Designing a minibinder against a fungal BTB/POZ protein

How does a small helical protein hold a surface where oily side chains lie among charged ones? It must cover the hydrophobic groups without crowding them, and repay the polar groups for the water they lose. That is the problem posed by our target, a BTB/POZ domain-containing protein from Eurotiomycetidae. Every structure and outcome here is computed, and no binding has been measured.

The target sequence is: MVRFMYEADYDGSGSNRGRISPMLFNARVYEVAEKYSILHLKERAKTKFKDAVRTCWDMDDFSPAIKEVYTNTPSIDRGLRDIISQTAFQNIESLLRKDDFQSVLVEYPGFSADVVRLQANSSHPPPANPQRTRCNNCGYNIY

Our 90-residue starting binder is: MSSLEELKKEIEELAERAAEEAEDEEDEEEFISIIVEIIEKFIKFMRSNGVSKKAIEEVLDDLADILFEAEDPSDAISAILDEFYKILHQ

Predicted complex (target, then binder):
Amino acid sequence: MVRFMYEADYDGSGSNRGRISPMLFNARVYEVAEKYSILHLKERAKTKFKDAVRTCWDMDDFSPAIKEVYTNTPSIDRGLRDIISQTAFQNIESLLRKDDFQSVLVEYPGFSADVVRLQANSSHPPPANPQRTRCNNCGYNIY
Amino acid sequence: MSSLEELKKEIEELAERAAEEAEDEEDEEEFISIIVEIIEKFIKFMRSNGVSKKAIEEVLDDLADILFEAEDPSDAISAILDEFYKILHQ
């Protein structure tokens, strides 16, 4: 799934042109697995979601993924919410420069509260280290 | 028309739509929605026929391997259909 979603020319603007978002797909698989209590599928989708978010958080499907997760999982289900809020917290300075991310912070108060809670409780630096790892799945630099 | 034949027709129509959406680079959310709907119909079908939760999980583990390891959308769709027909013949 992830391989064919990222195989074509992926430009550095964060556009996911002509590809299937692995963040959105795995969030939707996670949601259906939870709906029907299919534990193995739920855990596999969570793992794939985590990998996609950690490597491609700066892509333009990140904000849609936040919307998907905070609309379609209940607040007590921490599986996807913890992954996406922690990644957003770690990269918050970069993400705040994006208009679509700023809109999500306003429109999705559950997400904003999770990020603020991480800030308030953190013993780690909030901004990610600017030294980066290249995304092996898309060839894009992640920070 | 039997409920099994109706389900078979529905799955085949969904798979055909998914193949068409896979060729349209602008409709990724529709492709995702179709694949999720196919998964839902598998689950509902197996439950309504008294398949145990354990057996459902085994089928869905196999389906997940197909979905997460497919190299392109058409291979994923073909493999989903093959898995469905295998279940129908049991």
């Amino acid at each position: 799934m992830v391989r064919f979603m990222y195989e074509a020319d992926y430009d550095g603007s964060g556009s996911n042109r002509g590809r299937i978002s692995p963040m959105l797909f795995n969030a939707r698989v996670y949601e259906v697995a939870e709906k029907y209590s299919i534990l193995h599928l739920k855990e596999r989708a969570k793992t794939k979601f985590k990998d996609a978010v950690r490597t491609c958080w700066d892509m333009d499907d990140f904000s849609p993924a936040i919307k998907e997760v905070y609309t379609n999982t209940p607040s007590i289900d921490r599986g996807l919410r913890d992954i996406i809020s922690q990644t957003a917290f770690q990269n918050i300075e970069s993400l705040l420069r994006k208009d679509d991310f700023q809109s999500v912070l306003v429109e999705y108060p559950g997400f904003s509260a999770d990020v603020v809670r991480l800030q308030a409780n953190s013993s780690h630096p909030p901004p990610a280290n600017p030294q980066r790892t290249r995304c092996n799945n898309c060839g894009y630099n992640i920070y | 028309m039997s409920s099994l034949e109706e389900l078979k027709k529905e799955i085949e129509e969904l798979a055909e739509r998914a193949a068409e959406e896979a060729e349209d680079e602008e409709d990724e959310e529709e492709f995702i929605s179709i694949i999720v709907e196919i998964i839902e119909k598998f689950i509902k079908f197996m439950r309504s026929n008294g398949v145990s939760k354990k057996a459902i999980e085994e089928v869905l583990d196999d389906l997940a391997d197909i979905l997460f390891e497919a190299e392109d959308p058409s291979d994923a769709i073909s493999a989903i259909l093959d898995e469905f027909y295998k279940i129908l013949h049991q």

The binder's helix 2 lies along the target's I20, F25, R28 and Y36, while helix 3 reaches I38, H40, R44 and K48. Mutations always refer to the binder, and each mutant is compared with the running best, initially this starting design.

We begin with A70→H, which is predicted to impair binding. This loop alanine makes a backbone hydrogen bond to the target's M1. Histidine could in principle do the same, so bulk may be the trouble, but the mutant's placement is too uncertain to tell.

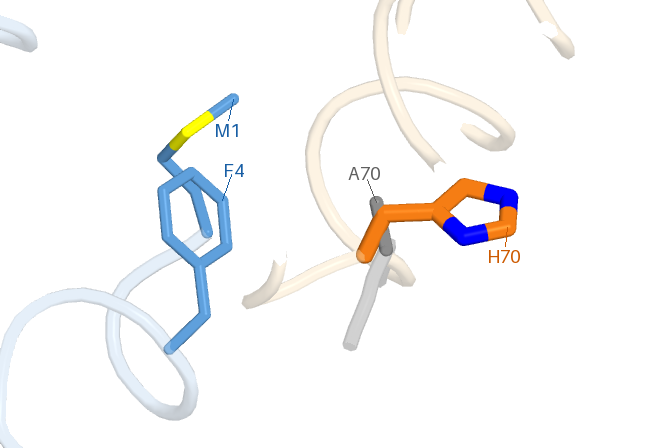
A70→H, laid onto the earlier pose near target M1 and F4, with the old side chain gray, the new one orange and target residues blue. The close-ups each come from a single predicted structure, whose polar contacts are dashed; the text follows the consensus of the predictions, so the two can differ.

Together, R47→E, L60→F, F68→I and E69→Q are predicted to be tolerated, without gain. The binder shifts, position 47 loses its hydrogen bond to the target's Y36 backbone, and position 60 gives up packing on I38. Isoleucine 68 sits against the target's F25 and K48, so gains may offset losses. We keep the starting design.

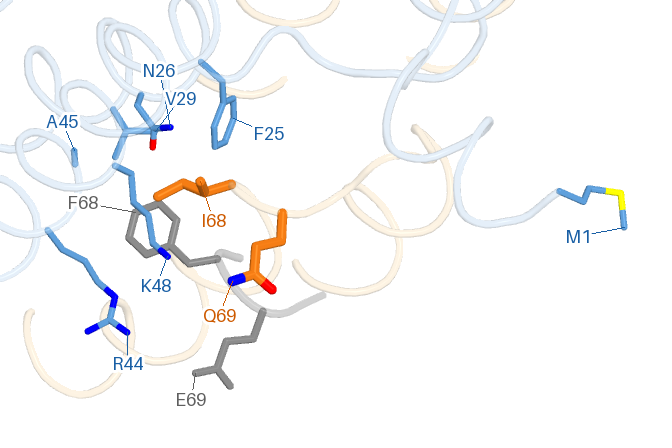
F68→I and E69→Q, with target residues including F25, R44 and K48.

The combination F31→L, I32→L, K53→N and E69→R is predicted to be damaging, and yields no reliable pose. In helix 2, the original F31 and I32 both cover the target's I20, with I32 also reaching L24, F25 and R28. Leucine keeps the hydrophobicity but may fit less well, though any of the four mutations could be responsible.

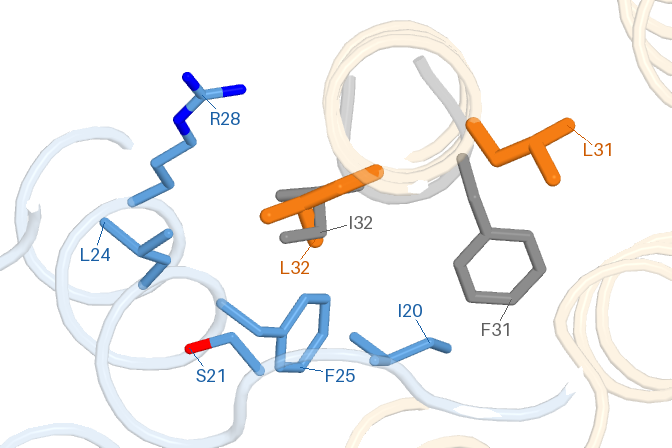
I32→L and F31→L beside target I20, L24, F25 and R28.

With E57→R and E69→Q, binding is predicted to be severely impaired. Both helix 3 glutamates only graze the target, E57 at I38 and L39, and E69 at M1. Those contacts do not explain the loss, and the mutant cannot be placed with confidence.

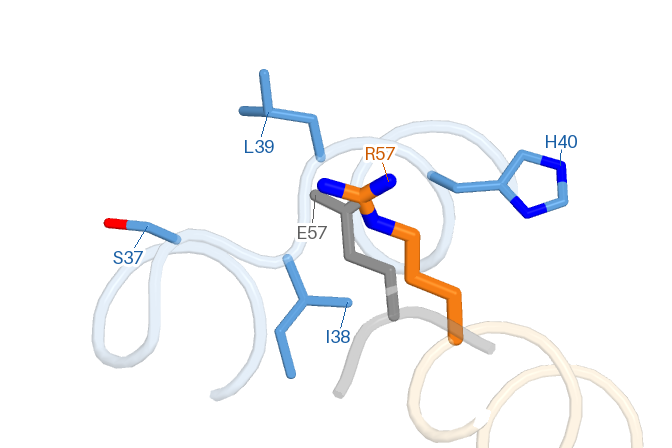
E57→R near target I38, L39 and H40.

F31→E with D72→N is predicted to be very damaging, again leaving the pose uncertain. The loop's D72 only brushes the target's F4, whereas F31 rests on I20. Putting a carboxylate against that hydrocarbon is the likelier cost.

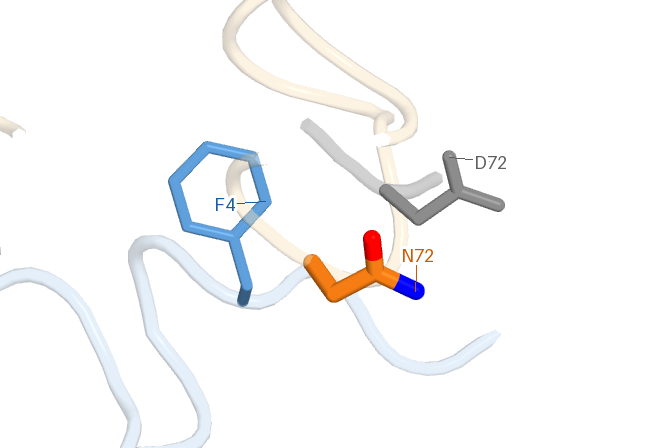
D72→N beside target F4.

Now take K9→R, V36→I, L60→I and A70→V, which are predicted to improve binding greatly. Position 36, one carbon larger, trades the target's V32 for F25 while keeping R28, and position 60 moves from the target's I38 to L41. As the pose shifts, the binder's L67 and F68 also settle on F25. Neither R9 nor V70 makes a lasting contact. Better burial of F25 is a plausible cause, though no single mutation can take the credit. All four enter the running best.

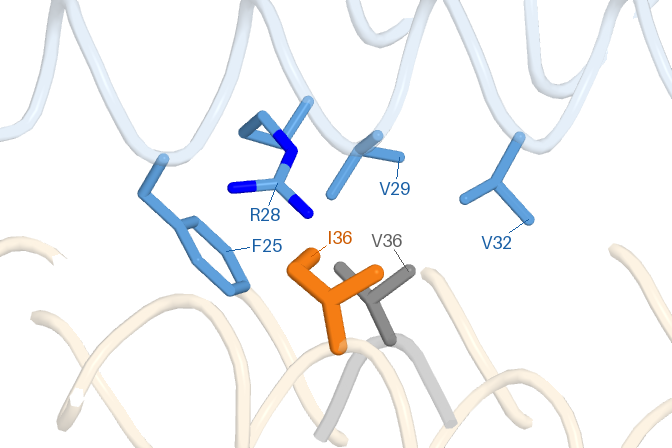
V36→I among target F25, R28, V29 and V32.

On this background, E57→D, I60→K, A64→K and D65→E are predicted to impair binding sharply. No dependable pose emerges, but the binder's I60 and A64 had been lying on the target's L41 and F25. Lysines would bring charge onto both hydrophobic patches, and the longer E65 might disturb a salt bridge to the target's K48.

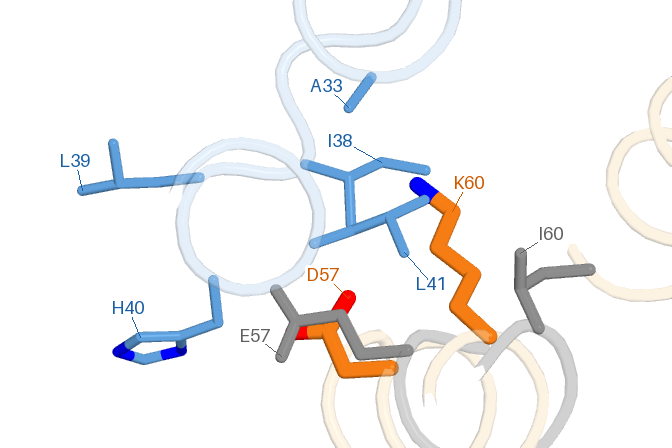
E57→D and I60→K, laid onto the earlier pose near target I38, H40 and L41.

S33→F alone is predicted to be highly damaging. This helix 2 serine hydrogen-bonds to the target's R28, which phenylalanine scarcely reaches, and the binder's E40 also loses its packing on V32. The position appears to suit a small polar group.

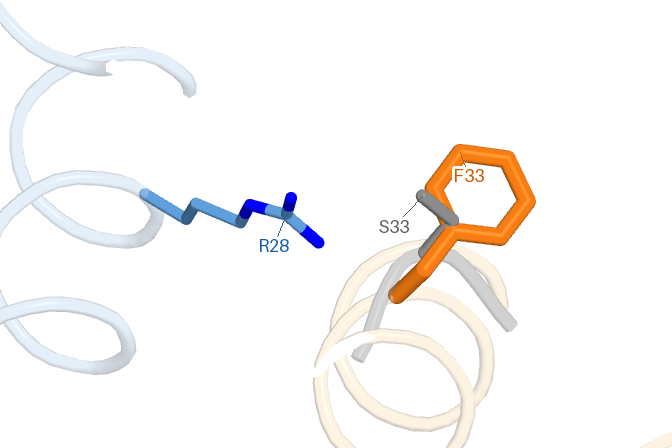
S33→F beside target R28.

Pairing E28→R with S33→L is predicted to impair binding heavily, with no trustworthy pose. Leucine cannot make the serine's bond to the target's R28. Arginine replaces a glutamate bonded to the target's S21 backbone and brings positive charge near R19, so either mutation could contribute.

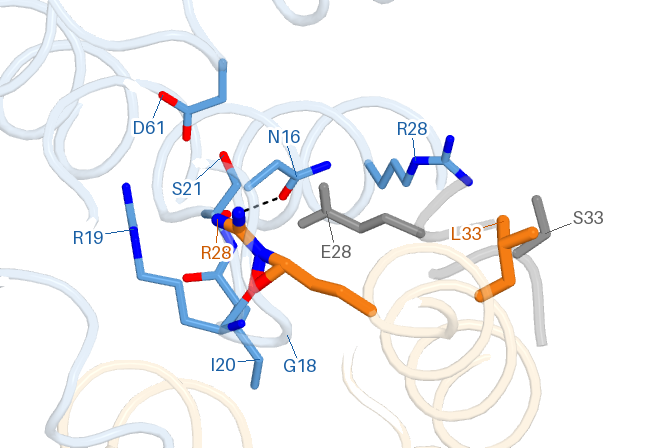
E28→R and S33→L, with target residues including R19, S21 and R28.

For K44→H plus L67→Y, the predicted effect is damaging. The binder's K44 lies against the target's Y36, a contact that histidine mostly loses. Tyrosine 67 retains leucine's contacts with the target's I20 and F25, although burying its hydroxyl may carry a cost.

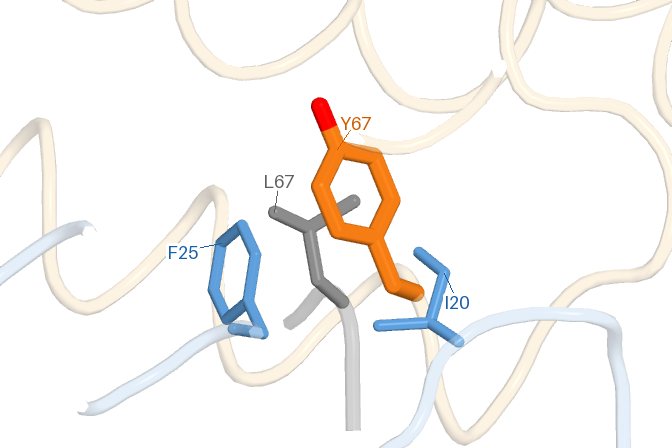
L67→Y against target I20 and F25.

I60→Y is predicted to impair binding. Where isoleucine rests on the target's L41, tyrosine also reaches F25, V29, R44, A45 and K48, and hydrogen-bonds to N26. But the binder shifts, and its K53 loses a hydrogen bond to the target's S37 backbone. The wider contact may come at the expense of fit elsewhere.

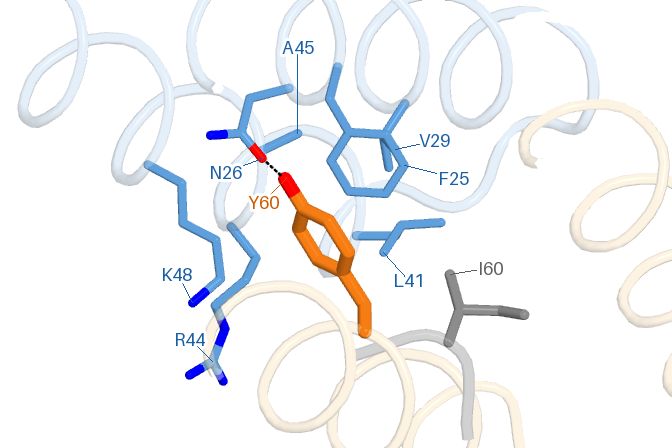
I60→Y among target residues including F25, N26 and L41.

E57→A with F68→M is predicted to be advantageous. In an adjusted pose, alanine still meets the target's H40 and L41, and methionine keeps P22 and F25 while releasing N26. Removing a charge beside L41 may help, as may a flexible chain at position 68. This pair joins the running best.

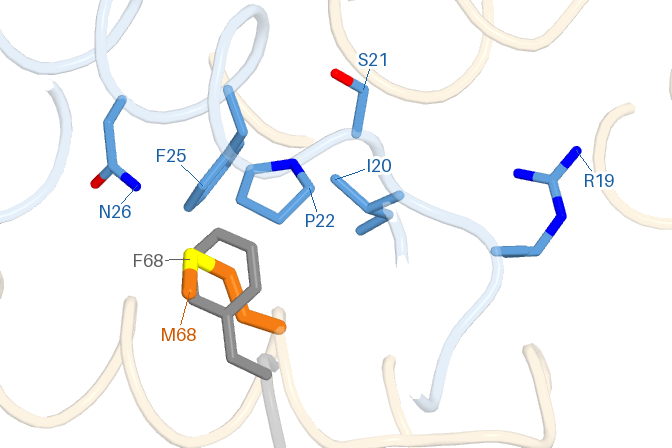
F68→M near target I20, P22, F25 and N26.

L88→M is predicted to be tolerated, with essentially no change. Neither side chain at this helix 4 position stays in touch with the target, and we keep leucine.

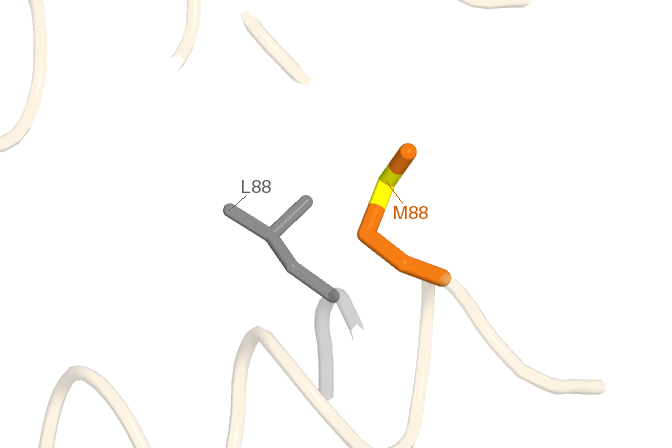
L88→M, with no target residue close enough to draw.

F31→Y and I36→W together are predicted to be damaging. Tyrosine lets go of the target's I20, while tryptophan adds V32 to the contacts with F25, R28 and V29. The binder moves, and its E28 and S33 lose their hydrogen bonds, suggesting that the added bulk unseats helix 2.

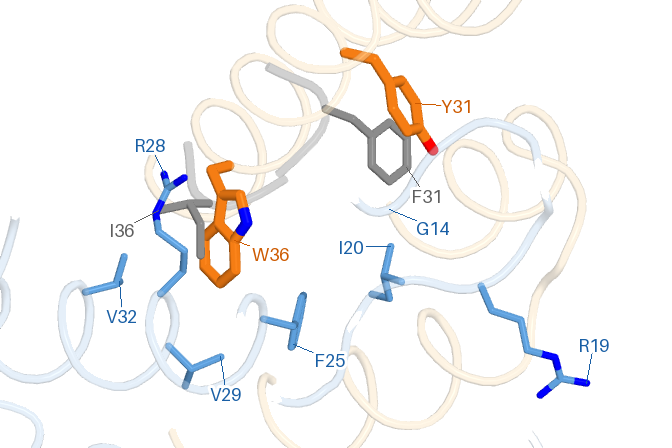
I36→W and F31→Y, with target I20, F25, R28 and V32 among the residues drawn.

The mutant carrying E28→D and I39→L is predicted to bind about as well as the running best. Aspartate loses the bond to the target's S21 backbone, and leucine only skims F25. A new contact between the binder's E71 and the target's R17 may compensate. Neither mutation is kept.

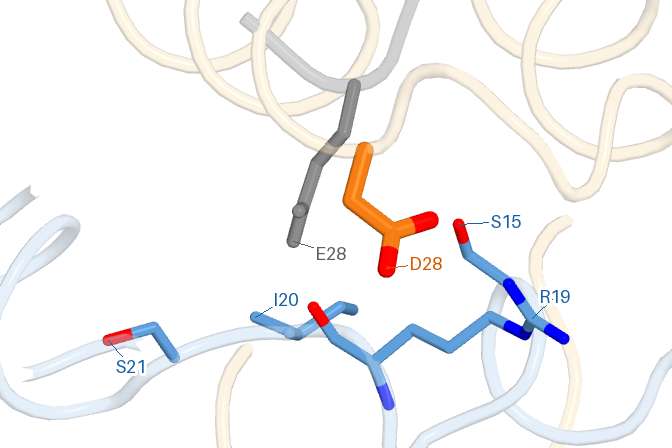
E28→D near target R19, I20 and S21.

P73→R, in helix 4, is predicted to improve binding. Proline just brushes the target's R19, and arginine does little more at G18. Elsewhere, the binder's K53 gains packing on I38, while its I35 and R47 lose packing on the target's F25 and Y36. These contacts offer no clear explanation, but R73 enters the running best.

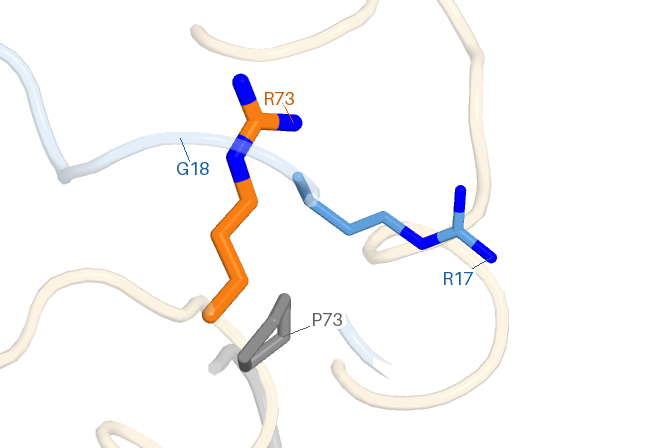
P73→R near target R17 and G18, with the old binder laid onto the new pose.

Next door, D72→E is predicted to be tolerated, with no benefit. Aspartate grazes the target's G18, while the longer glutamate lies against R17. This loop contact apparently adds little, so aspartate stays.

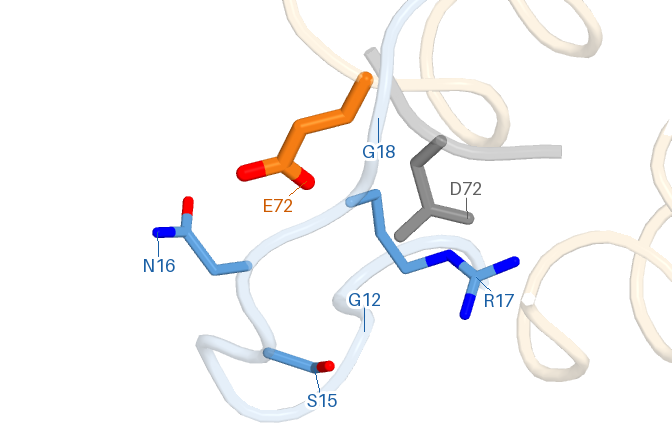
D72→E beside the target loop containing R17 and G18.

The best design overall carries K9→R, V36→I, E57→A, L60→I, F68→M, A70→V and P73→R. It has a confidently modelled interface and is predicted to bind far better than the starting design.

Its sequence is: MSSLEELKREIEELAERAAEEAEDEEDEEEFISIIIEIIEKFIKFMRSNGVSKKAIAEVIDDLADILMEVEDRSDAISAILDEFYKILHQ

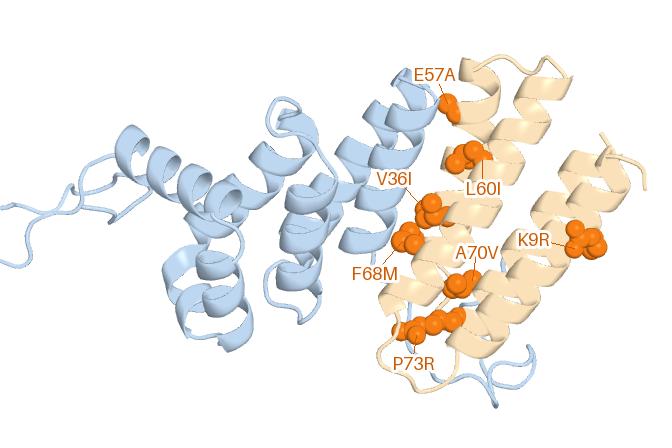
The final complex, with the target pale blue, the binder pale orange and side chains that differ from the start as orange spheres.

So what does this target want? The predictions favor a hydrophobic cover over its I20 and F25, supplied by the binder's F31, I32, I36, I39, A64, L67 and M68. They also favor compact nonpolar side chains, A57 and I60, against the target's L41. Much of this evidence comes from combined mutations, so individual contributions remain uncertain.

Around that core, the models favor polar partners, most clearly a serine at binder position 33 for the target's R28. The best design also pairs its E40 with the target's K35 and Y36, and its D61 and D65 with the basic patch of R44 and K48. Its K44 lies along the target's Y36, and its K53 bonds to the S37 backbone.

The predictions argue against charge at binder positions 31, 60 and 64, hydrophobic replacements at 33, tryptophan at 36 and tyrosine at 60. They favor side chains that fit while preserving the surrounding hydrogen bonds, even when a larger one would touch more of the target.